# Interface mutations in a minibinder against an MmcQ/YjbR protein

The target was a putative bacterial DNA-binding protein of the MmcQ/YjbR family.

Target sequence: MDGPEIQAAAMATARELPDVAHEFPFGPEHDVFKVVGRVFLMATEATGEPIITLKCDPDDSHELRRELPSITPGYHVNKKHWISVAAGPGLTPDLVHELVVDSYLLVVEGLARARRPVLPDHLRRLT

Starting binder sequence: MSKEEIEKLIDELFIIHQYVMSLKHKYGKVKGFSGKIYALLSSLAKILEEMMEELYKMLEEMQ

All structures and outcomes described here were model predictions, and none was tested experimentally.

## The R38 region and the surface around V77

The E7K+D11E mutant was predicted to be about as good a binder as the starting sequence, which remained the working design. On binder helix 1, E11 preserved the aspartate's salt bridge to target R38 and hydrogen bond to the target V39 backbone. K7 replaced a salt bridge to R38 with a like charge, but binder E4 began pairing with that arginine, perhaps compensating.

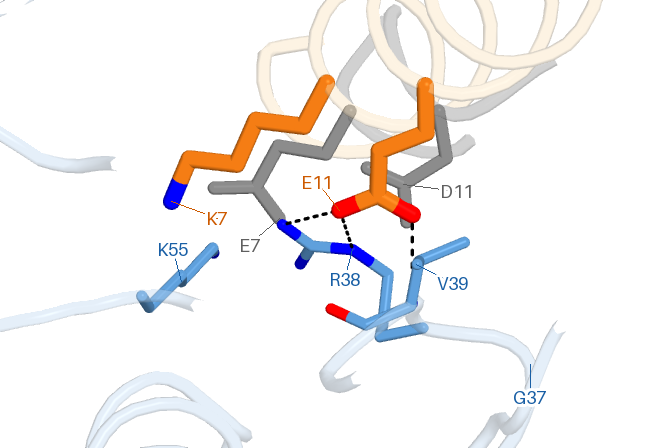
D11E and E7K near target R38 and V39, with old side chains in gray, new ones in orange and target residues in blue. The close-ups each come from a single predicted structure, whose polar contacts are dashed; only those that persist from model to model count as bonds in the text.

Predicted binding after E7Q+E53N+Y56Q was about the same. Q7 stayed against target R38 without a salt bridge, while N53 and Q56 on helix 2 reached target V77. The charge at position 7 again appeared dispensable.

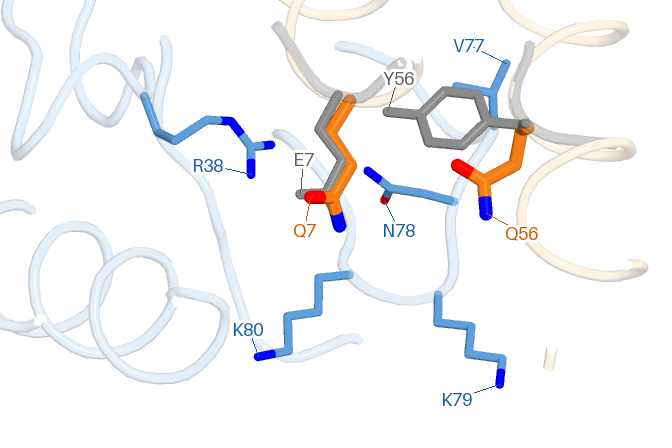
Y56Q and E7Q with target R38, V77 and N78.

According to the model, F14Y+M52R+Y56L likely had little effect on binding. Y14 retained the phenylalanine's contacts with target M42, T53 and W82 but left V77, and R52 shifted from V77 to target Y75. L56 met V77 instead, possibly restoring nonpolar cover.

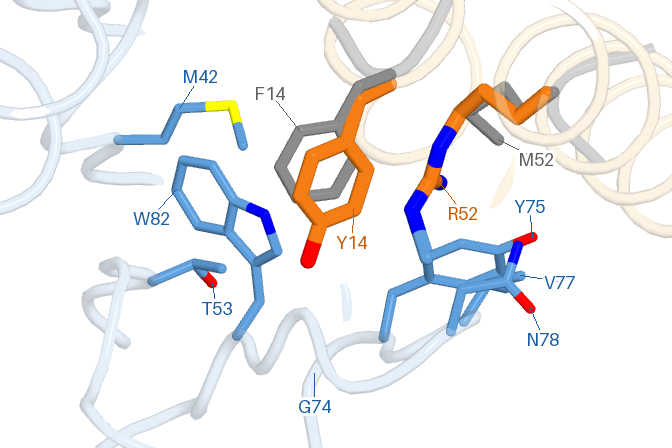
F14Y and M52R with target M42, T53, Y75, V77 and W82.

Compared with the working design, F14M+Y19L+Y56K produced looser predicted binding. M14 lost target T53 and V77 while gaining V39, K56 only grazed target N78, and L19 remained against target F26 and H30. Binder M52 also left V77, so poorer coverage of this valine may have contributed.

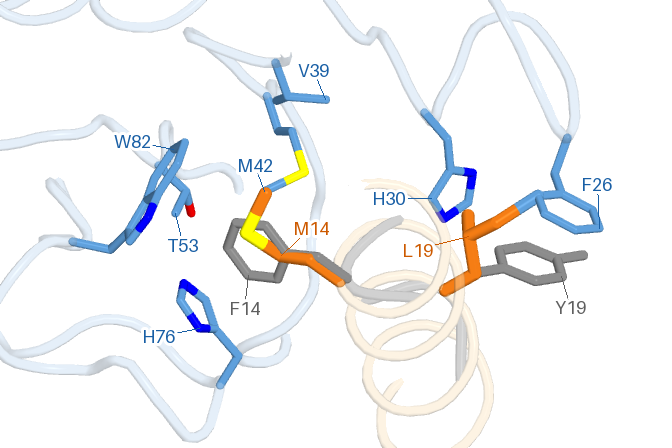
F14M and Y19L with target F26, H30, V39, M42 and W82.

## The A46 and H76 loops

The E4Q+M21I mutant was a worse predicted binder than the working design. Neutral Q4 still touched target R115 but lost the salt bridge, and I21 lay against target A46 as methionine had. Either the missing charge or the stiffer, branched isoleucine could have been responsible.

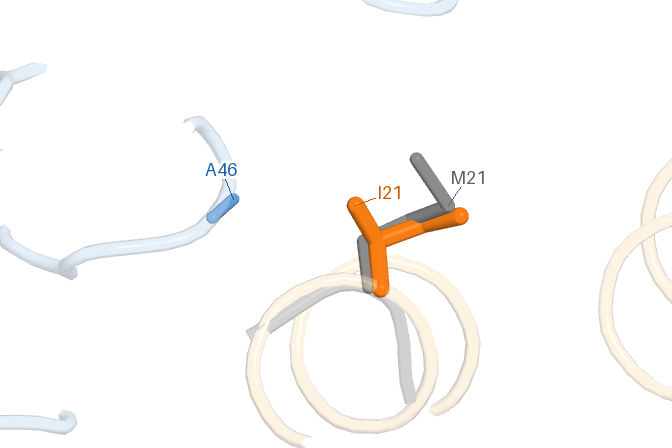
M21I beside target A46.

Computed binding after H17F+E49L was essentially unchanged. F17 gave up the histidine's contact with target V77, and L49 left target H76, only brushing Y75. Binder Q18 gained a hydrogen bond to target T44, which may have offset these losses.

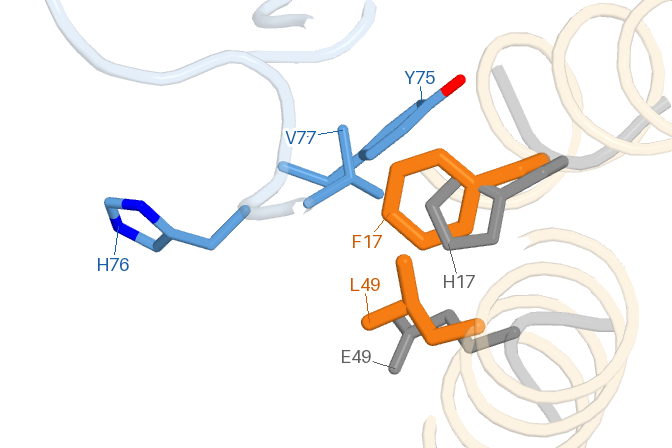
E49L and H17F with target Y75, H76 and V77.

The model indicated that F14M+S22Q+M52I likely enhanced binding, and all three mutations entered the working design. Whereas serine had scarcely reached the target, the longer Q22 hydrogen-bonded to the backbone of target E45. I52 maintained contact with target V77, and M14 kept only target W82. Binder Q18 and the Y19 backbone also gained hydrogen bonds to target T44 and H30, respectively. The glutamine's reach offered a plausible explanation, although no mutant isolated it.

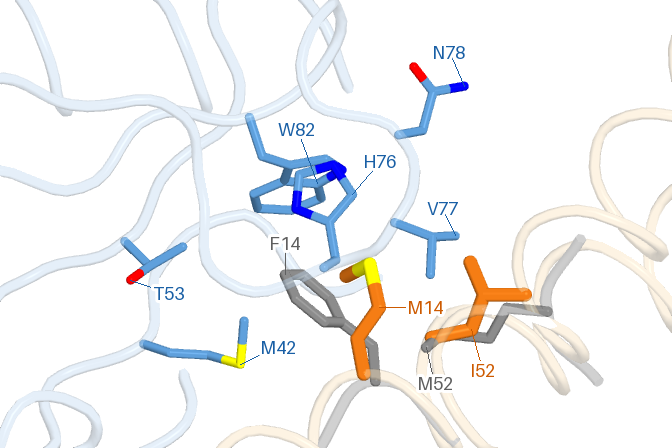
F14M and M52I with target M42, T53, V77 and W82.

Relative to the new working design, E49L+I52V+Y56F gave looser modelled binding. The shorter V52 no longer reached target V77, and F56, lacking the hydroxyl, made only marginal contact with target N78 and W82. E49 had no stable contact to lose at this stage, suggesting that the cost lay at positions 52 or 56.

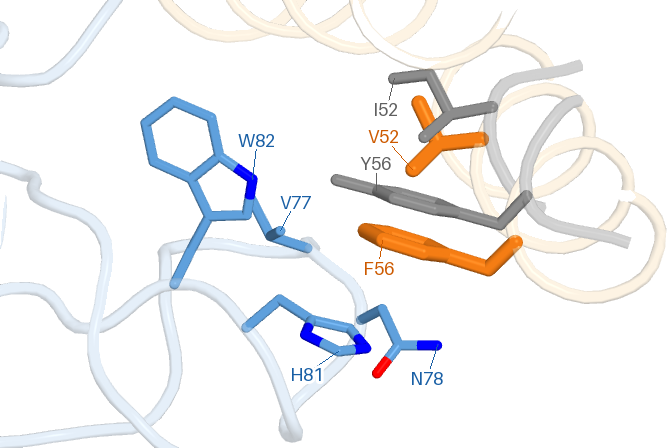
Y56F and I52V with target V77, N78, H81 and W82.

The M14T+H17S+Q22S mutant was predicted to bind about as well as the working design. S22 surrendered the hydrogen bond to target E45, but S17 formed one to the target H76 backbone, and T14 touched target M42 and V77. Binder Q18 added hydrogen bonds to target T53 and the Y75 backbone, so gains and losses may have balanced.

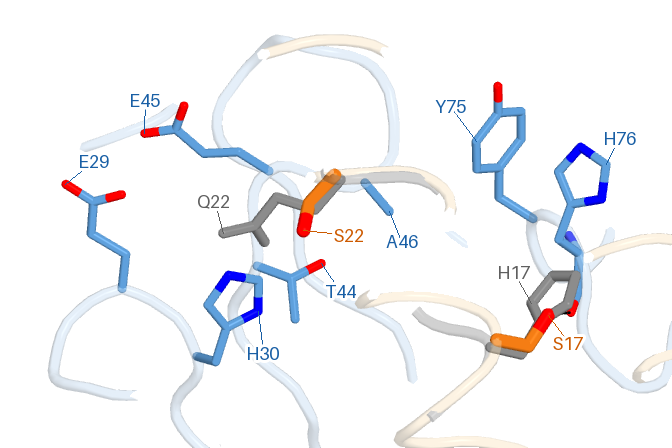
Q22S and H17S with target H30, E45, A46, Y75 and H76.

Predicted binding after H17S+E53N was stronger, and both mutations were carried forward. Histidine had rested against target Y75, whereas the small S17 hydrogen-bonded to the target H76 backbone. At position 53, a carboxylate beside the nonpolar target V77 became an amide that hydrogen-bonded to target N78. Neutral polar groups from both helices thus seemed to suit this loop, though their separate contributions were unresolved.

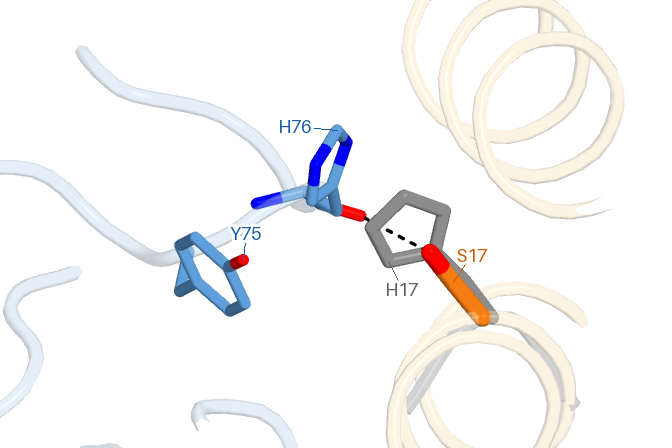
H17S with target Y75 and H76.

## The V39 and T44 strand positions and neighbouring loops

According to the model, D11W+Y19L+E49L likely diminished binding greatly. The binder could not be placed reliably, leaving its new contacts unknown. In the working design, D11 engaged target R38 and the V39 backbone, Y19 lay against target F26 and H30, and E49 now had a hydrogen bond to target H76 and a salt bridge to K79. Tryptophan and leucine could not reproduce the carboxylate interactions, a possible cause of the loss.

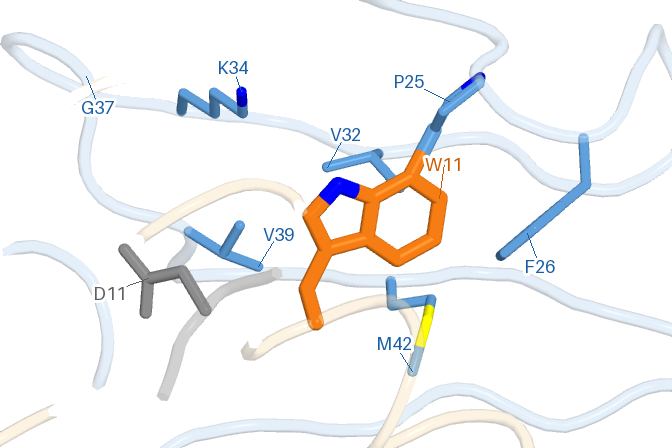
D11W with target F26, V32, K34, G37 and V39.

Compared with the working design, K8Y+M21I+E49W produced far looser predicted binding. Y8 removed a like charge near target K34 but hardly engaged the surface, and I21 kept the methionine's neighbours. W49 still lay against target H76 and V77, without the glutamate's hydrogen bond or salt bridge. Bulk may have been a poor substitute for those bonds, although M21I had also appeared in an earlier unfavorable mutant.

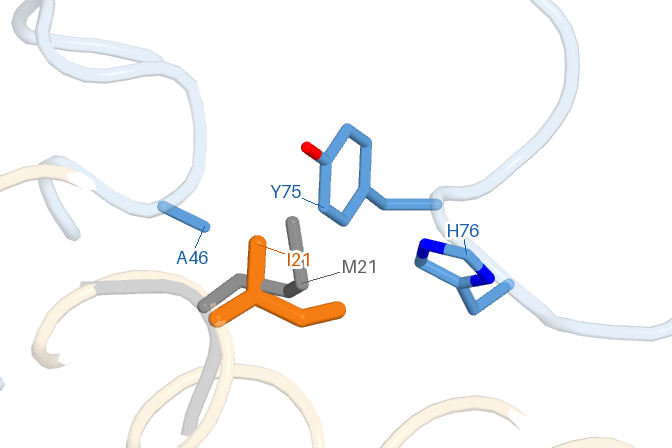
M21I with target A46, Y75 and H76.

The Q18D+A45L+Y56Q mutant was computed to be a worse binder than the working design. The shorter, charged D18 hydrogen-bonded to target H30 and T44 but lost the Y75 backbone, perhaps because it lacked an amide donor. L45 stayed against target H76. Q56 lost the tyrosine's contact with target H81 and hydrogen bond to W82, interactions absent from the starting design, in which Y56Q had been tolerated.

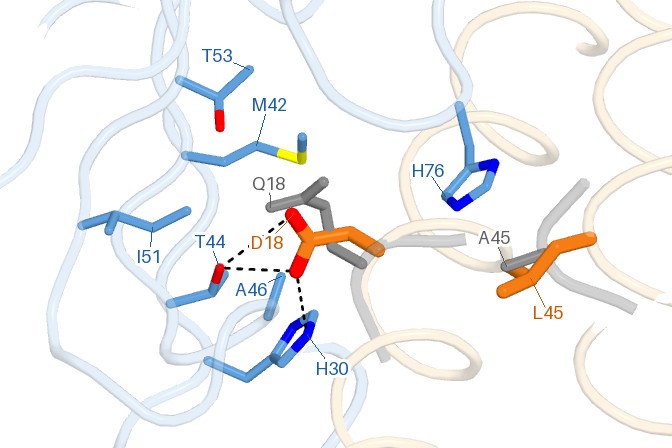
Q18D and A45L with target H30, M42, T44 and H76.

## The basic residues R115, K79 and K80

Modelled binding after K3R+E4R was about the same. R3 lost the lysine's hydrogen bond to the target G110 backbone, and R4 replaced the salt bridge to target R115 with a like-charge contact. This tolerance suggested that the binder's N-terminus contributed little, and pointed indirectly to M21I in the earlier E4Q+M21I result.

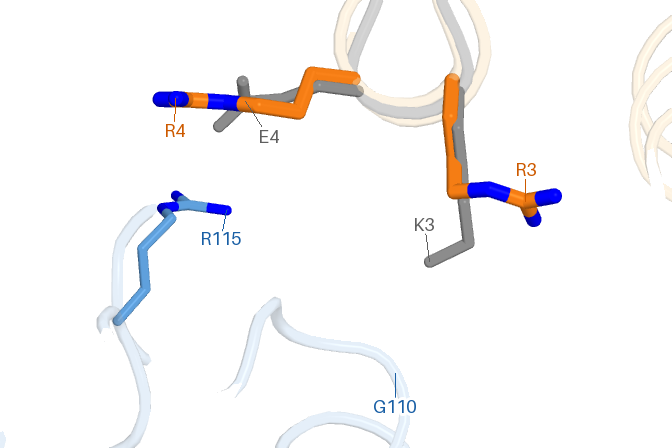
E4R and K3R with target G110 and R115.

By the model's estimate, I16M+E49A+E60Y likely weakened binding. M16, like isoleucine, only skimmed target F26. A49 still touched target H76 but lost the hydrogen bond to it and the salt bridge to K79, while Y60 traded a salt bridge to target K80 for a hydrogen bond to H81. Leaving these adjacent lysines without their acidic partners was a plausible cost.

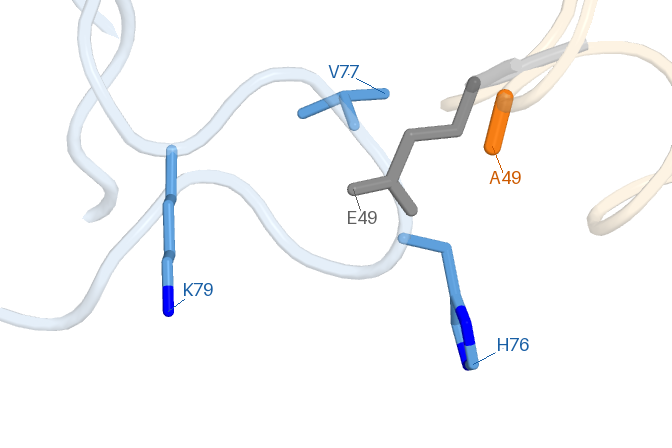
E49A with target H76, V77 and K79.

## The loop from F26 to H30

Against the working design, M14S+Q22K+K46N produced roughly equivalent predicted binding. The small S14 kept target V77 but lost V39, M42 and W82. K22 exchanged hydrogen bonds to the target E29 and E45 backbones for a salt bridge to E29, possibly compensating, and N46 remained peripheral.

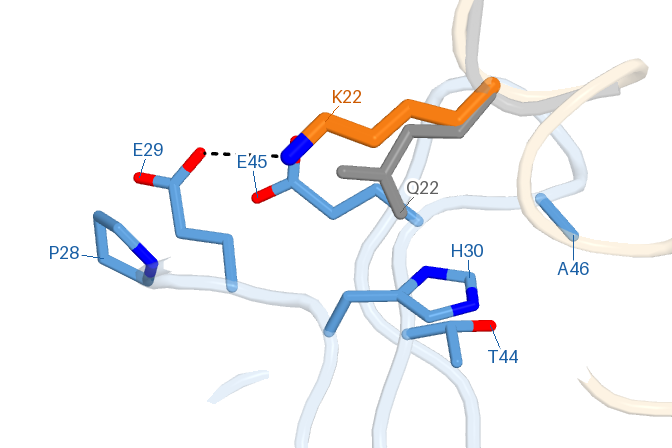
Q22K with target E29, H30 and E45.

The Y19Q+Q22H+H25Q mutant was predicted to be about as good a binder as the working design. Q19 touched target F26 and hydrogen-bonded to H30, apparently standing in for tyrosine. H22 stayed beside target E45, and Q25 beside target T47 and G48. Both lost their hydrogen bonds to the target backbone, suggesting that these were not essential.

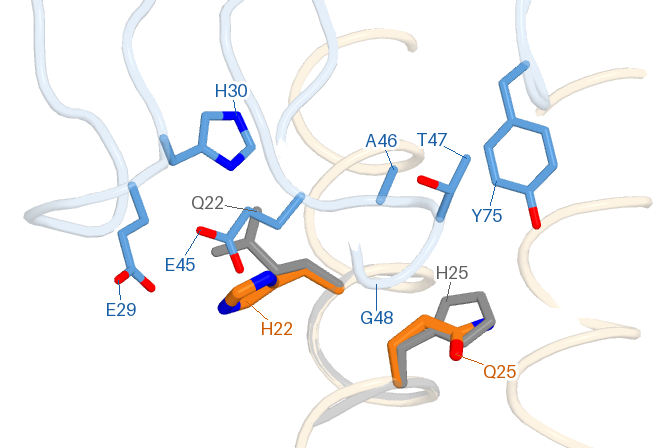
H25Q and Q22H with target E29, E45, A46, T47 and G48.

Predicted binding after M14N+Y19F was weaker. F19 preserved the tyrosine's contacts, whereas polar N14 lost target V39 and W82. Binder I52 also left target V77, and binder E60 lost its salt bridge to target K80. Because serine and threonine had been tolerated at position 14 in other combinations, reduced nonpolar contact there did not fully explain the result.

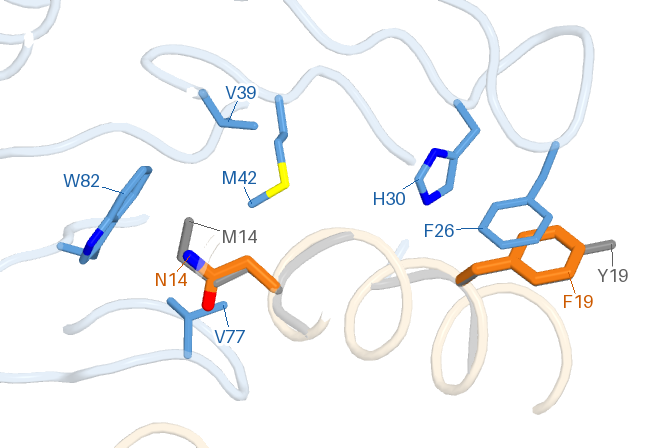
M14N and Y19F with target F26, H30, V39, M42, V77 and W82.

## The complete interface

The best design carried F14M+H17S+S22Q+M52I+E53N. It was predicted to bind far better than the starting design, with a confidently modelled interface.

Final binder sequence: MSKEEIEKLIDELMIISQYVMQLKHKYGKVKGFSGKIYALLSSLAKILEEMINELYKMLEEMQ

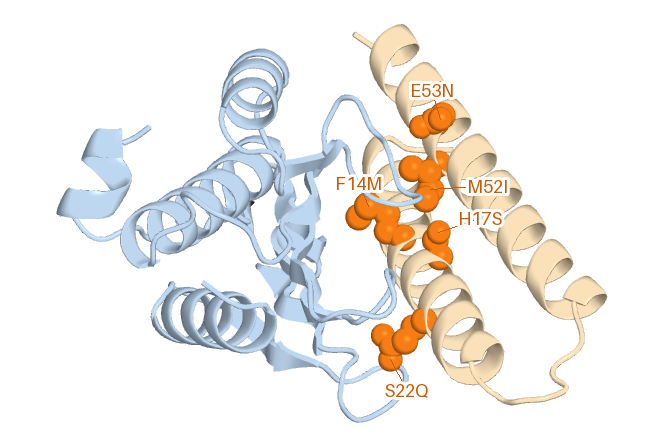
The final complex, with the target in pale blue, the binder in pale orange and side chains differing from the start as orange spheres.

On helix 1, the predictions favored an acidic residue at position 11 facing target R38 and V39, and neutral hydrogen-bonding side chains matched to their reach: S17 for target H76, Q18 for target T44 and Y75, and Q22 for target E29 and E45. Binder M14, M21 and the unvaried I15 supplied nonpolar contact. On helix 2, they favored close engagement of the target's Y75–W82 segment, through I52 against V77, N53 bonded to N78, Y56 bonded to W82, and acids at positions 49 and 60 opposite K79 and K80.

Binder positions 3, 4, 7, 14, 22 and 25 accepted some substitutions, and position 19 accepted glutamine. The predictions disfavored combinations that placed tryptophan at 11, asparagine at 14, aspartate at 18, leucine or phenylalanine at 19, isoleucine at 21 or valine at 52, or that removed E49, Y56 or E60 once their polar contacts had formed. Because every mutant combined several mutations, these preferences for individual positions remained inferences.